# Shaping a minibinder against cerato-platanin

The target is cerato-platanin from Tuberaceae: MYSPKTLLLAFAGLTTTATVLAEEVQSSAAYDHVYDIPELSTLDLACSNGAAGLSSTFGFDRISDLPGYPLVGAIEKVEGWGSLSCSRCYRVTNKQGGQTINIIAVDHADTGLVLSLSALDQLTGGQGKLLGRVDVKYEEVGGSECGL

The starting design is a helical minibinder of 86 residues: QLSPEEEKELEALKAEFRKHLFKTKAKGARQGMIKFAKEHPDKATKYINLALKKAGKLKKFKKKAEAFLKDPDKANTKLLRIVFRA

Folding the sequences together gives this model.
């Protein structure tokens, strides 16, 4: 009796495409002075409350209550109020010089990131205002890297 | 302190507020409550009063709550902070 041999057609599609590694996103970062106002109420931000909100999750009532302030900003992954991308920590790398900062997502941006000017200055060696907007890459990292 | 029925009502009003905030694309919780109070003043009144009662602040903040509901564009930060923590 002859054993049937199975012809294995290996479509090695990357069926492991469900990798859990943090996705690195190509984007841009600009600034808004509003995030440099330490008394800015978190109630005026998309990440105000809700399941992942700054006030509801951590009791942060002013933007300056956040650990590592002024390393904060708006991000395109926050689509609006109630976003689960709120209060997340992002590692942001300036593509021009390789400078890297960690920021807490506090607000919605239509495109890219909109950082405090202080944060963009750290990312650009003090040239945030002159450059206005820079090419970056970013990835989500653990909240502990932002002091959360 | 809220009764069980009042706790249930407060949670329902929170859910309605969150749905309204999403539908109106409010930029944050303050703008969301301003919009909610303008479009649903009876529900905003009940939500604020139950939240203040739960926090033990109803007497202290009664006038500020009434002022907000009369002119929502002048939202008081201390009032809303108490409301949203409830």

The site is mostly loops, with target Leu43 and Asp44 on a helical stretch. The binder's first helix lays Arg18 and Leu21 against target Trp81. Binder residues 27 to 30, where a loop enters helix 2, form backbone hydrogen bonds with target Leu43 and Ala46. From helix 5, Phe84 rests on target Leu43, while Arg81 and Arg85 pair with target Asp61.

All structures and binding effects here are computed; none of these binders was made or measured.

## Round 1: A29L+L80A

The modelled interaction gets weaker with A29L+L80A. Ala29 hydrogen-bonds through its backbone to target Leu43 and Ser48, while Leu80 on helix 5 only grazes Leu43. The variant cannot be placed reliably. Crowding at position 29 is plausible, but either edit could be responsible.

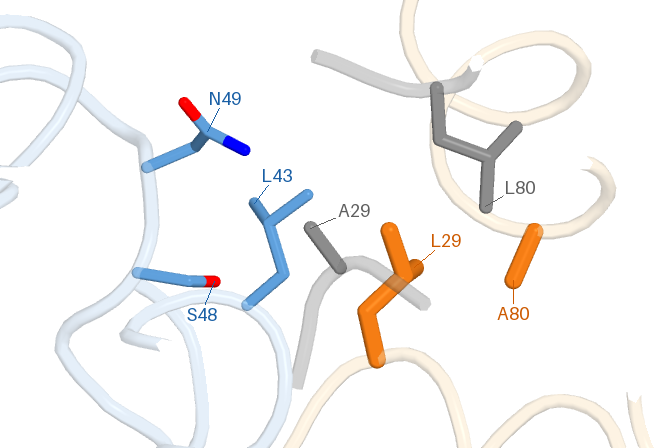
A29L+L80A near target Leu43, Ser48 and Asn49, with old side chains in gray, new ones in orange and target residues in blue. Each close-up shows one of several predicted models, with close polar atoms joined by dashes; only those that persist from model to model count as bonds in the text.

## Round 2: R30K+R81T

R30K+R81T is strongly favored by the calculation and becomes the parent sequence. Lys30 keeps the backbone bond and packing with target Leu43 and the salt bridge to Asp44, losing a hydrogen bond to Ser41. Thr81 gives up a salt bridge to target Asp61 and now only skims the surface. Lost contacts hardly explain a gain, though shorter side chains may fit more easily.

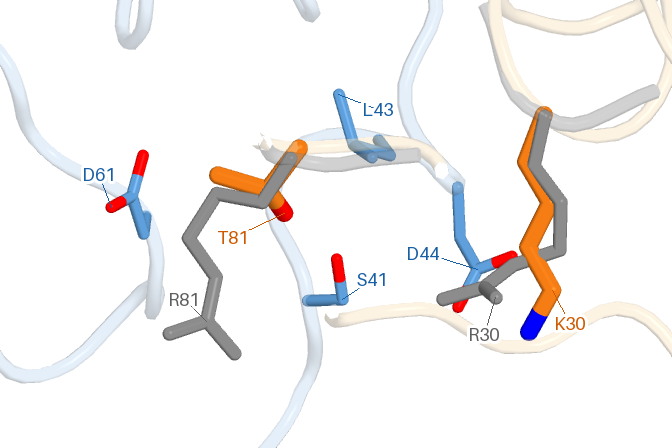
R30K+R81T with target Ser41, Leu43, Asp44 and Asp61.

## Round 3: R18F+R85T

R18F+R85T is expected to reduce affinity sharply. In the parent sequence, Arg18 lies against target Trp81, and Arg85 both pairs with Asp61 and hydrogen-bonds to the Gly59 backbone. Threonine lacks the reach and charge for that job, but with two edits and no dependable bound structure, the cause stays open.

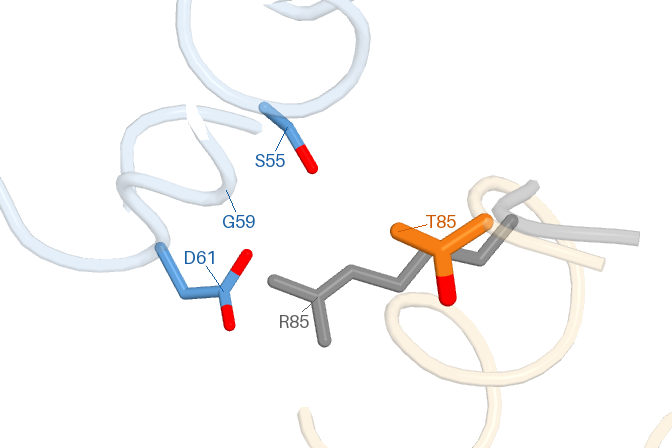
R85T beside target Ser55, Gly59 and Asp61.

## Round 4: F84H+R85K

The calculation heavily disfavors F84H+R85K. His84 still meets target Leu43, Lys85 retains the Asp61 salt bridge, and binder Thr81 settles against Asp61. However, the bond to target Gly59 is gone, and a more polar ring now covers the leucine. Either could be costly.

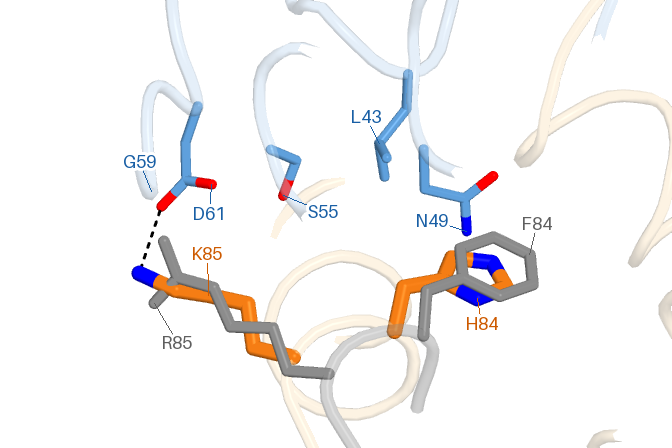
F84H+R85K with target Leu43, Asn49, Gly59 and Asp61.

## Round 5: G28I

G28I is predicted to be very harmful. Gly28 sits in the binder's loop, lightly touching target Leu43, Leu45, Ala46, Ser48 and Trp81. No convincing complex emerges with isoleucine, probably because a branched side chain lacks room or distorts the hydrogen-bonded backbone on either side.

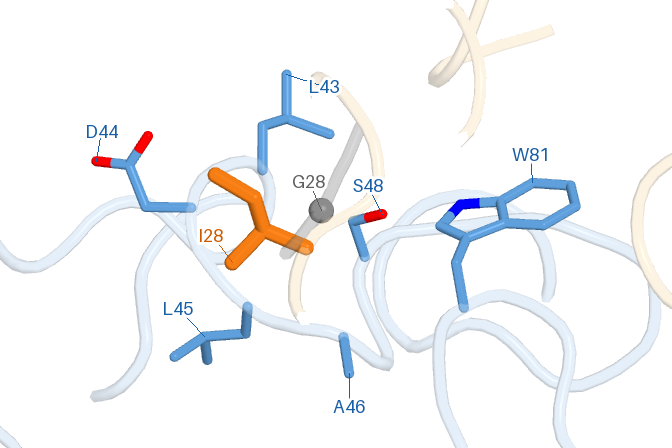
G28I among target Leu43, Leu45, Ala46, Ser48 and Trp81.

## Round 6: T77H+R85Y

With T77H+R85Y, the modelled interaction gets much weaker and the binder's position becomes uncertain. Thr77 on helix 5 only brushes target Ser41 and Leu43. Suspicion therefore leans toward Tyr85, which offers no positive charge to target Asp61, although the edits are not separated.

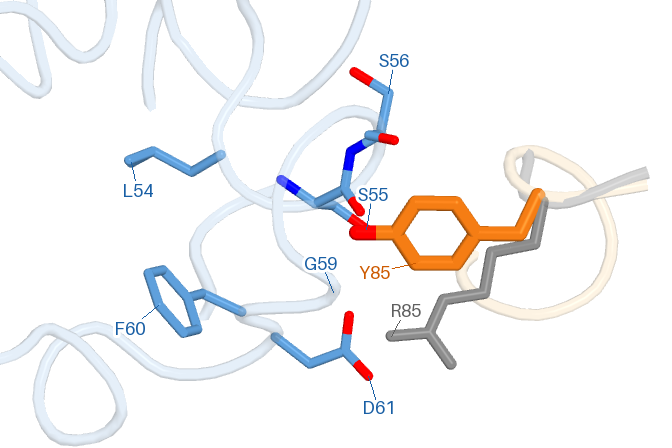
R85Y, laid onto the earlier design's pose, near target Ser55, Gly59, Phe60 and Asp61.

## Round 7: F84H+R85N

A large loss of affinity is predicted for F84H+R85N. The new contacts are too uncertain to read. Chemically, the pair makes the partner of target Leu43 less hydrophobic and leaves a short, neutral amide where arginine reached Gly59 and Asp61.

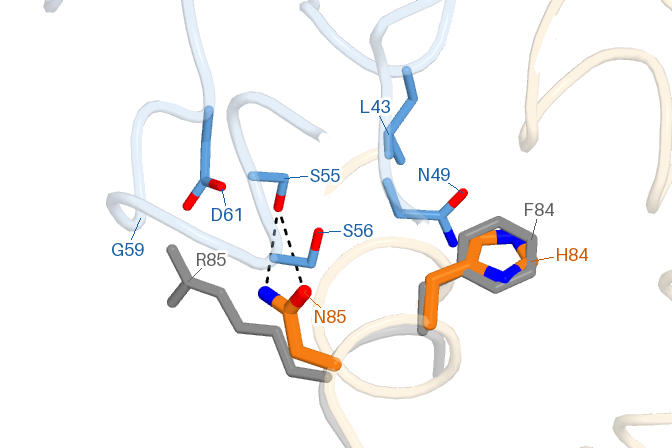
F84H+R85N near target Leu43, Asn49, Gly59 and Asp61.

## Round 8: L21F+L80F

L21F+L80F is strongly disfavored by the calculation. Leu21 leans on target Trp81 and Leu80 sits at the fringe of Leu43. Both replacements are hydrophobic, yet the binder finds no well-defined placement, suggesting that at least one rigid ring is the wrong shape.

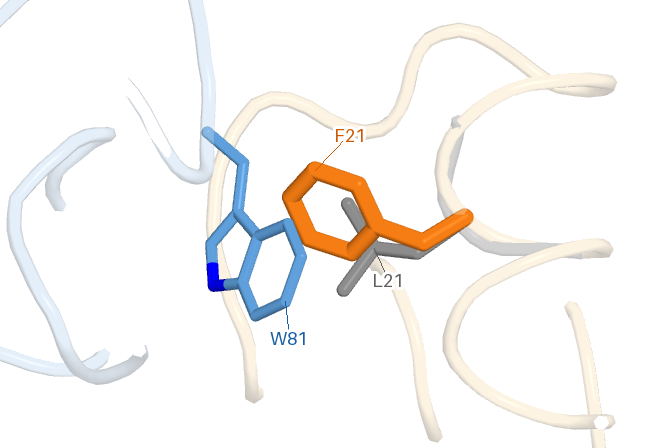
L21F, laid onto the earlier design's pose, beside target Trp81.

## Round 9: F84H

F84H alone makes the modelled interaction much weaker. Histidine stays against target Leu43 and binder Thr81 gains contact with Asp61, but binder Phe22, over on helix 1, loses its packing with Trp81. This edit could thus account for much of rounds 4 and 7, which consequently say little about position 85.

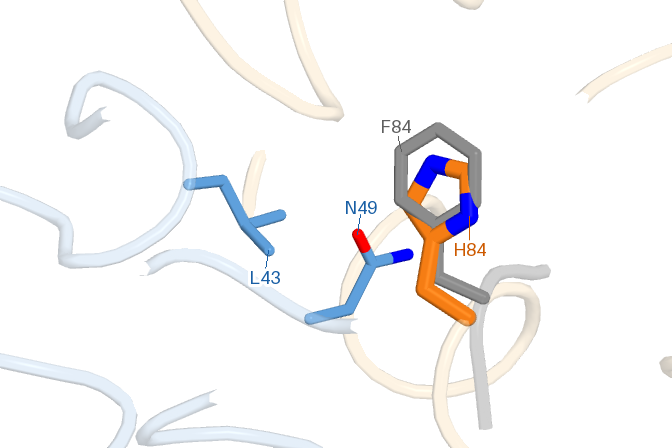
F84H beside target Leu43 and Asn49.

## Round 10: T77N+F84N

T77N+F84N is predicted to be harmful. Asn77 remains as peripheral as threonine. Asn84 keeps contact with target Leu43 and adds hydrogen bonds to Asn49 and Ser55, while binder Thr81 meets Asp61. The new bonds apparently fail to repay the loss of the phenyl ring, perhaps because polar groups must shed water to form them.

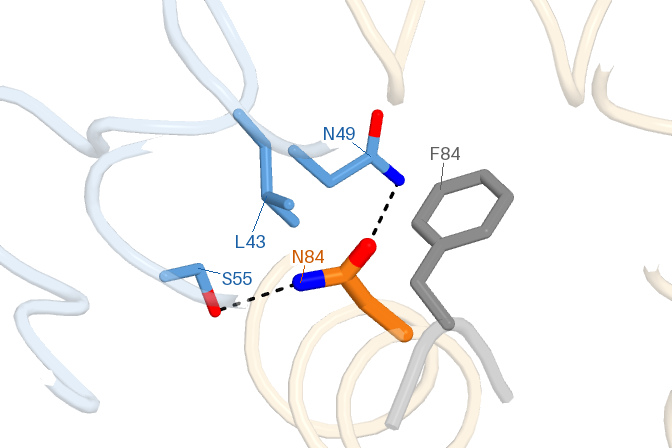
F84N with target Leu43, Asn49 and Ser55.

## Round 11: K27L+R85T

Expected affinity falls steeply with K27L+R85T, and no trustworthy complex results. Lys27 bonds to target Ala46 through its backbone, which leucine could in principle also do. Arg85 needs its side chain for the Asp61 salt bridge, making R85T the likelier, though unproven, cause.

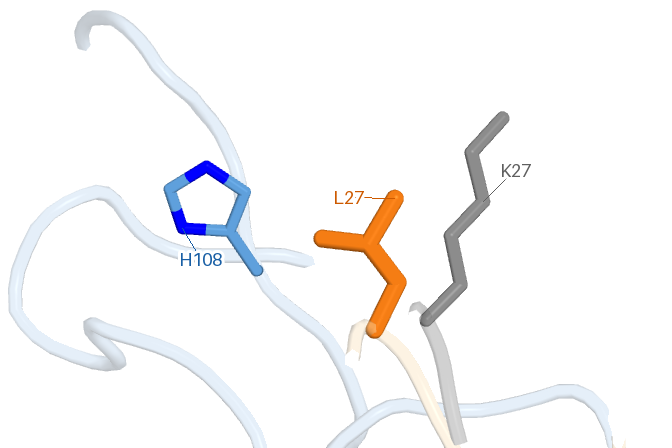
K27L near target His108.

## Round 12: F84Q

The calculation disfavors F84Q. Glutamine touches target Leu43 and gains a hydrogen bond to Asn49, and binder Thr81 again meets Asp61. This single edit supports a preference for a nonpolar ring over Leu43, though it leaves unclear why histidine costs more than an amide.

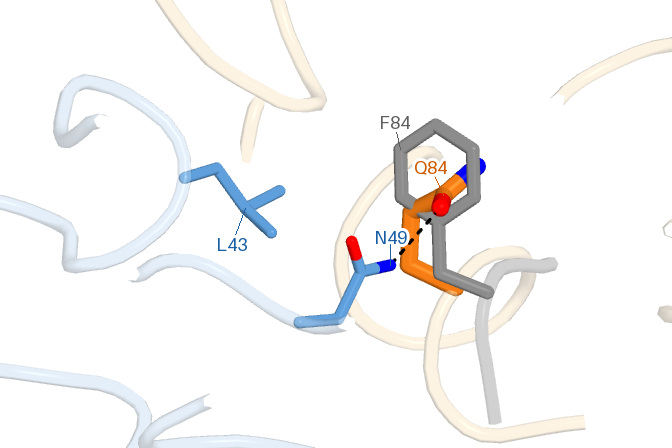
F84Q beside target Leu43 and Asn49.

## Round 13: R18L

R18L is expected to reduce affinity. Both side chains lie against target Trp81, so the contacts offer no explanation. Simply making this position more hydrophobic does not appear to help.

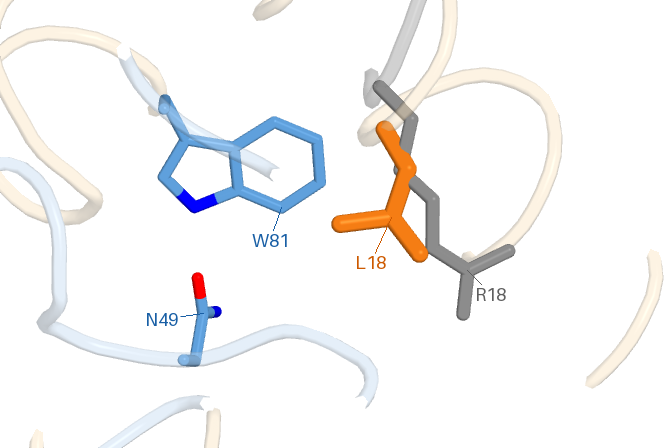
R18L with target Asn49 and Trp81.

## Round 14: R18W+R85Y

R18W+R85Y is predicted to do substantial harm. Bulky aromatics replace the arginines facing target Trp81 and Asp61, and the binding arrangement is left unresolved. Losing the salt bridge would fit the earlier rounds, but Trp18 may contribute too.

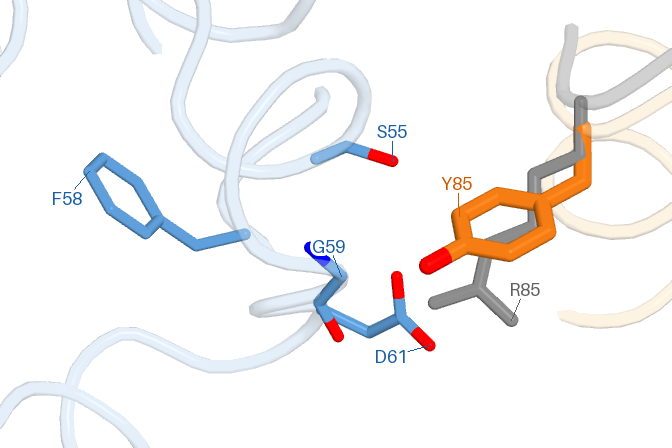
R85Y near target Ser55, Phe58, Gly59 and Asp61.

## Round 15: A29G

After A29G, the modelled interaction is far weaker, with no reliable geometry. Glycine could still make alanine's backbone bonds to target Leu43 and Ser48, but its flexibility may loosen the start of helix 2. Together with round 1, this suggests a need for a small, helix-friendly side chain.

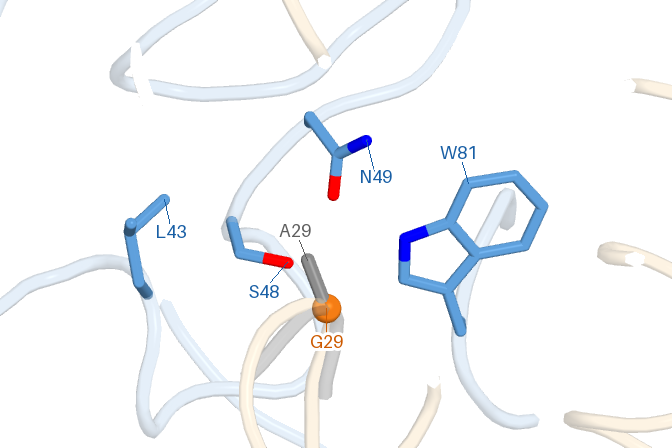
A29G among target Leu43, Ser48, Asn49 and Trp81.

## Round 16: G28V

G28V is heavily disfavored by the calculation. Valine is smaller than isoleucine, yet it too leaves the binder without a clear seat. The close approach of Gly28 to target Leu45, Ala46 and their neighbors seems incompatible with a branched side chain.

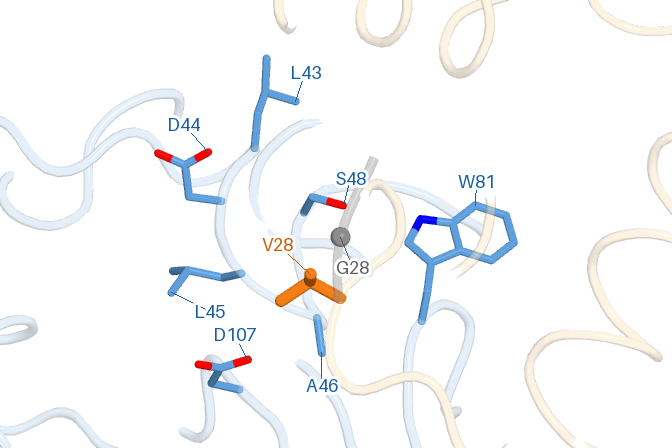
G28V among target Leu43, Leu45, Ala46, Ser48 and Trp81.

## Round 17: R18E

R18E is expected to enhance affinity and joins the parent sequence. Glutamate rests against target Trp81, as arginine and leucine do, so that contact does not distinguish them. A negative charge may better suit this lysine-rich binder, but no new salt bridge to the target appears.

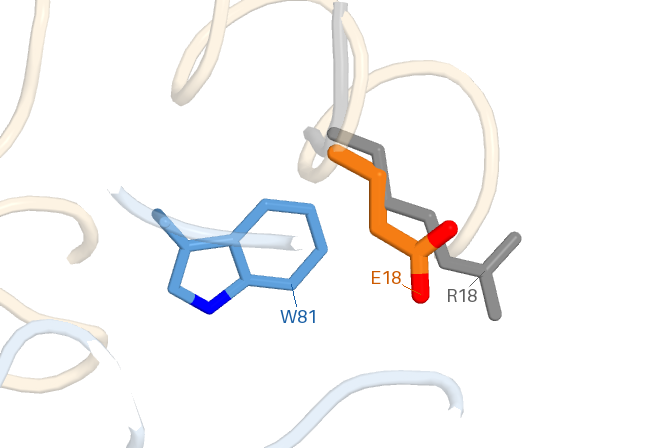
R18E beside target Trp81.

## Round 18: L21M+T77N

The modelled interaction gets stronger with L21M+T77N, and both edits are carried forward. Met21 keeps the contact with target Trp81, while Asn77 still only skirts Ser41 and Leu43. Flexible methionine may adapt better to the indole ring, but the gain belongs to the pair.

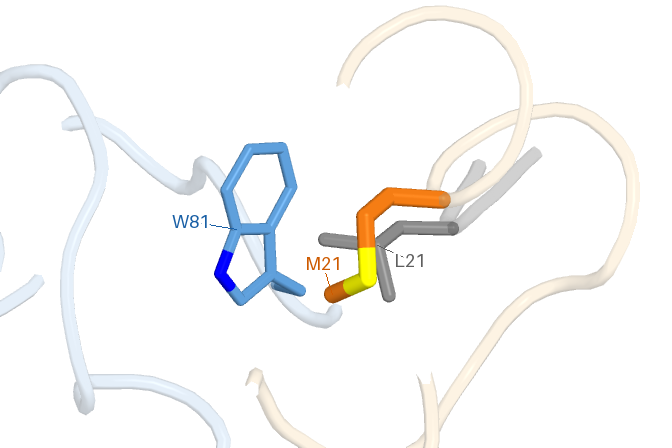
L21M beside target Trp81.

## Round 19: E18W+G28I

E18W+G28I is predicted to be severely harmful, so the parent sequence stands. The pair replaces a partner of target Trp81 and the loop glycine, and yields no credible complex. G28I was damaging by itself in round 5, so little can be concluded about Trp18.

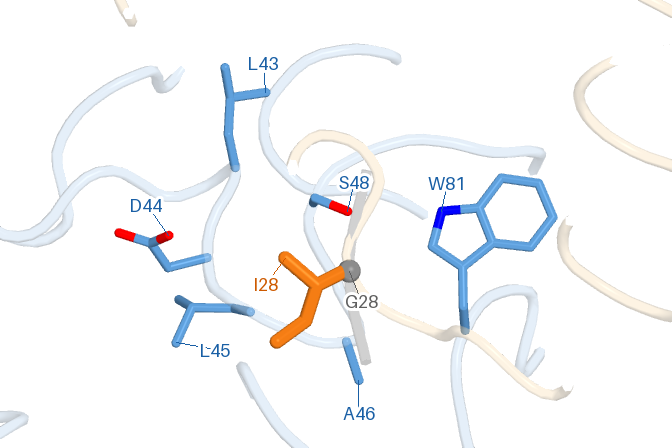
G28I, laid onto the earlier design's pose, among target Leu43, Ala46, Ser48 and Trp81.

## The final design

The best design comes from round 18. It carries R18E+L21M+R30K+T77N+R81T, is strongly favored over the start by the calculation, and has a confidently predicted interface.

Its sequence is: QLSPEEEKELEALKAEFEKHMFKTKAKGAKQGMIKFAKEHPDKATKYINLALKKAGKLKKFKKKAEAFLKDPDKANNKLLTIVFRA

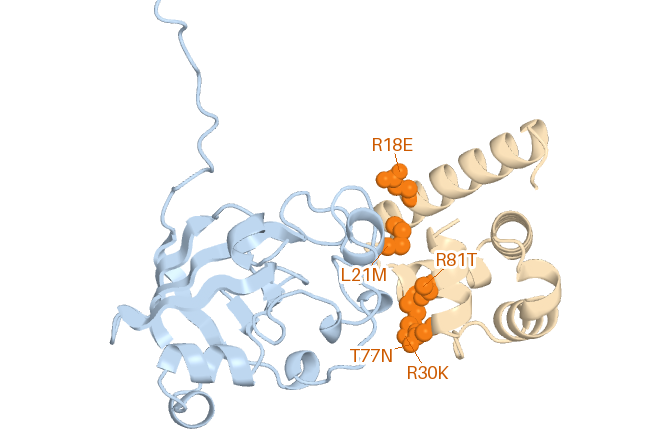
The final complex, with the target in pale blue, the binder in pale orange and side chains that differ from the start as orange spheres.

## What this target wants

The predictions favor a close backbone fit, with binder Lys27 bonding to target Ala46, Ala29 to Leu43 and Ser48, and Lys30 to Leu43. That fit goes with glycine at 28 and alanine at 29. Lysine at 30 supplies the charge for target Asp44 and is favored together with threonine at 81.

On helix 5, they favor phenylalanine at 84 over target Leu43, and arginine at 85 reaching Gly59 and Asp61. Every variant lacking Arg85 fares far worse, although each also carries another edit. On helix 1, the preferred partners for target Trp81 are Glu18, Phe22 and Met21, the last tested only alongside Asn77.

The calculations argue against branched residues at 28, glycine at 29 and polar replacements at 84, even those that add hydrogen bonds. Aromatics at 18 and 21 also look unpromising, though that evidence comes only from paired edits.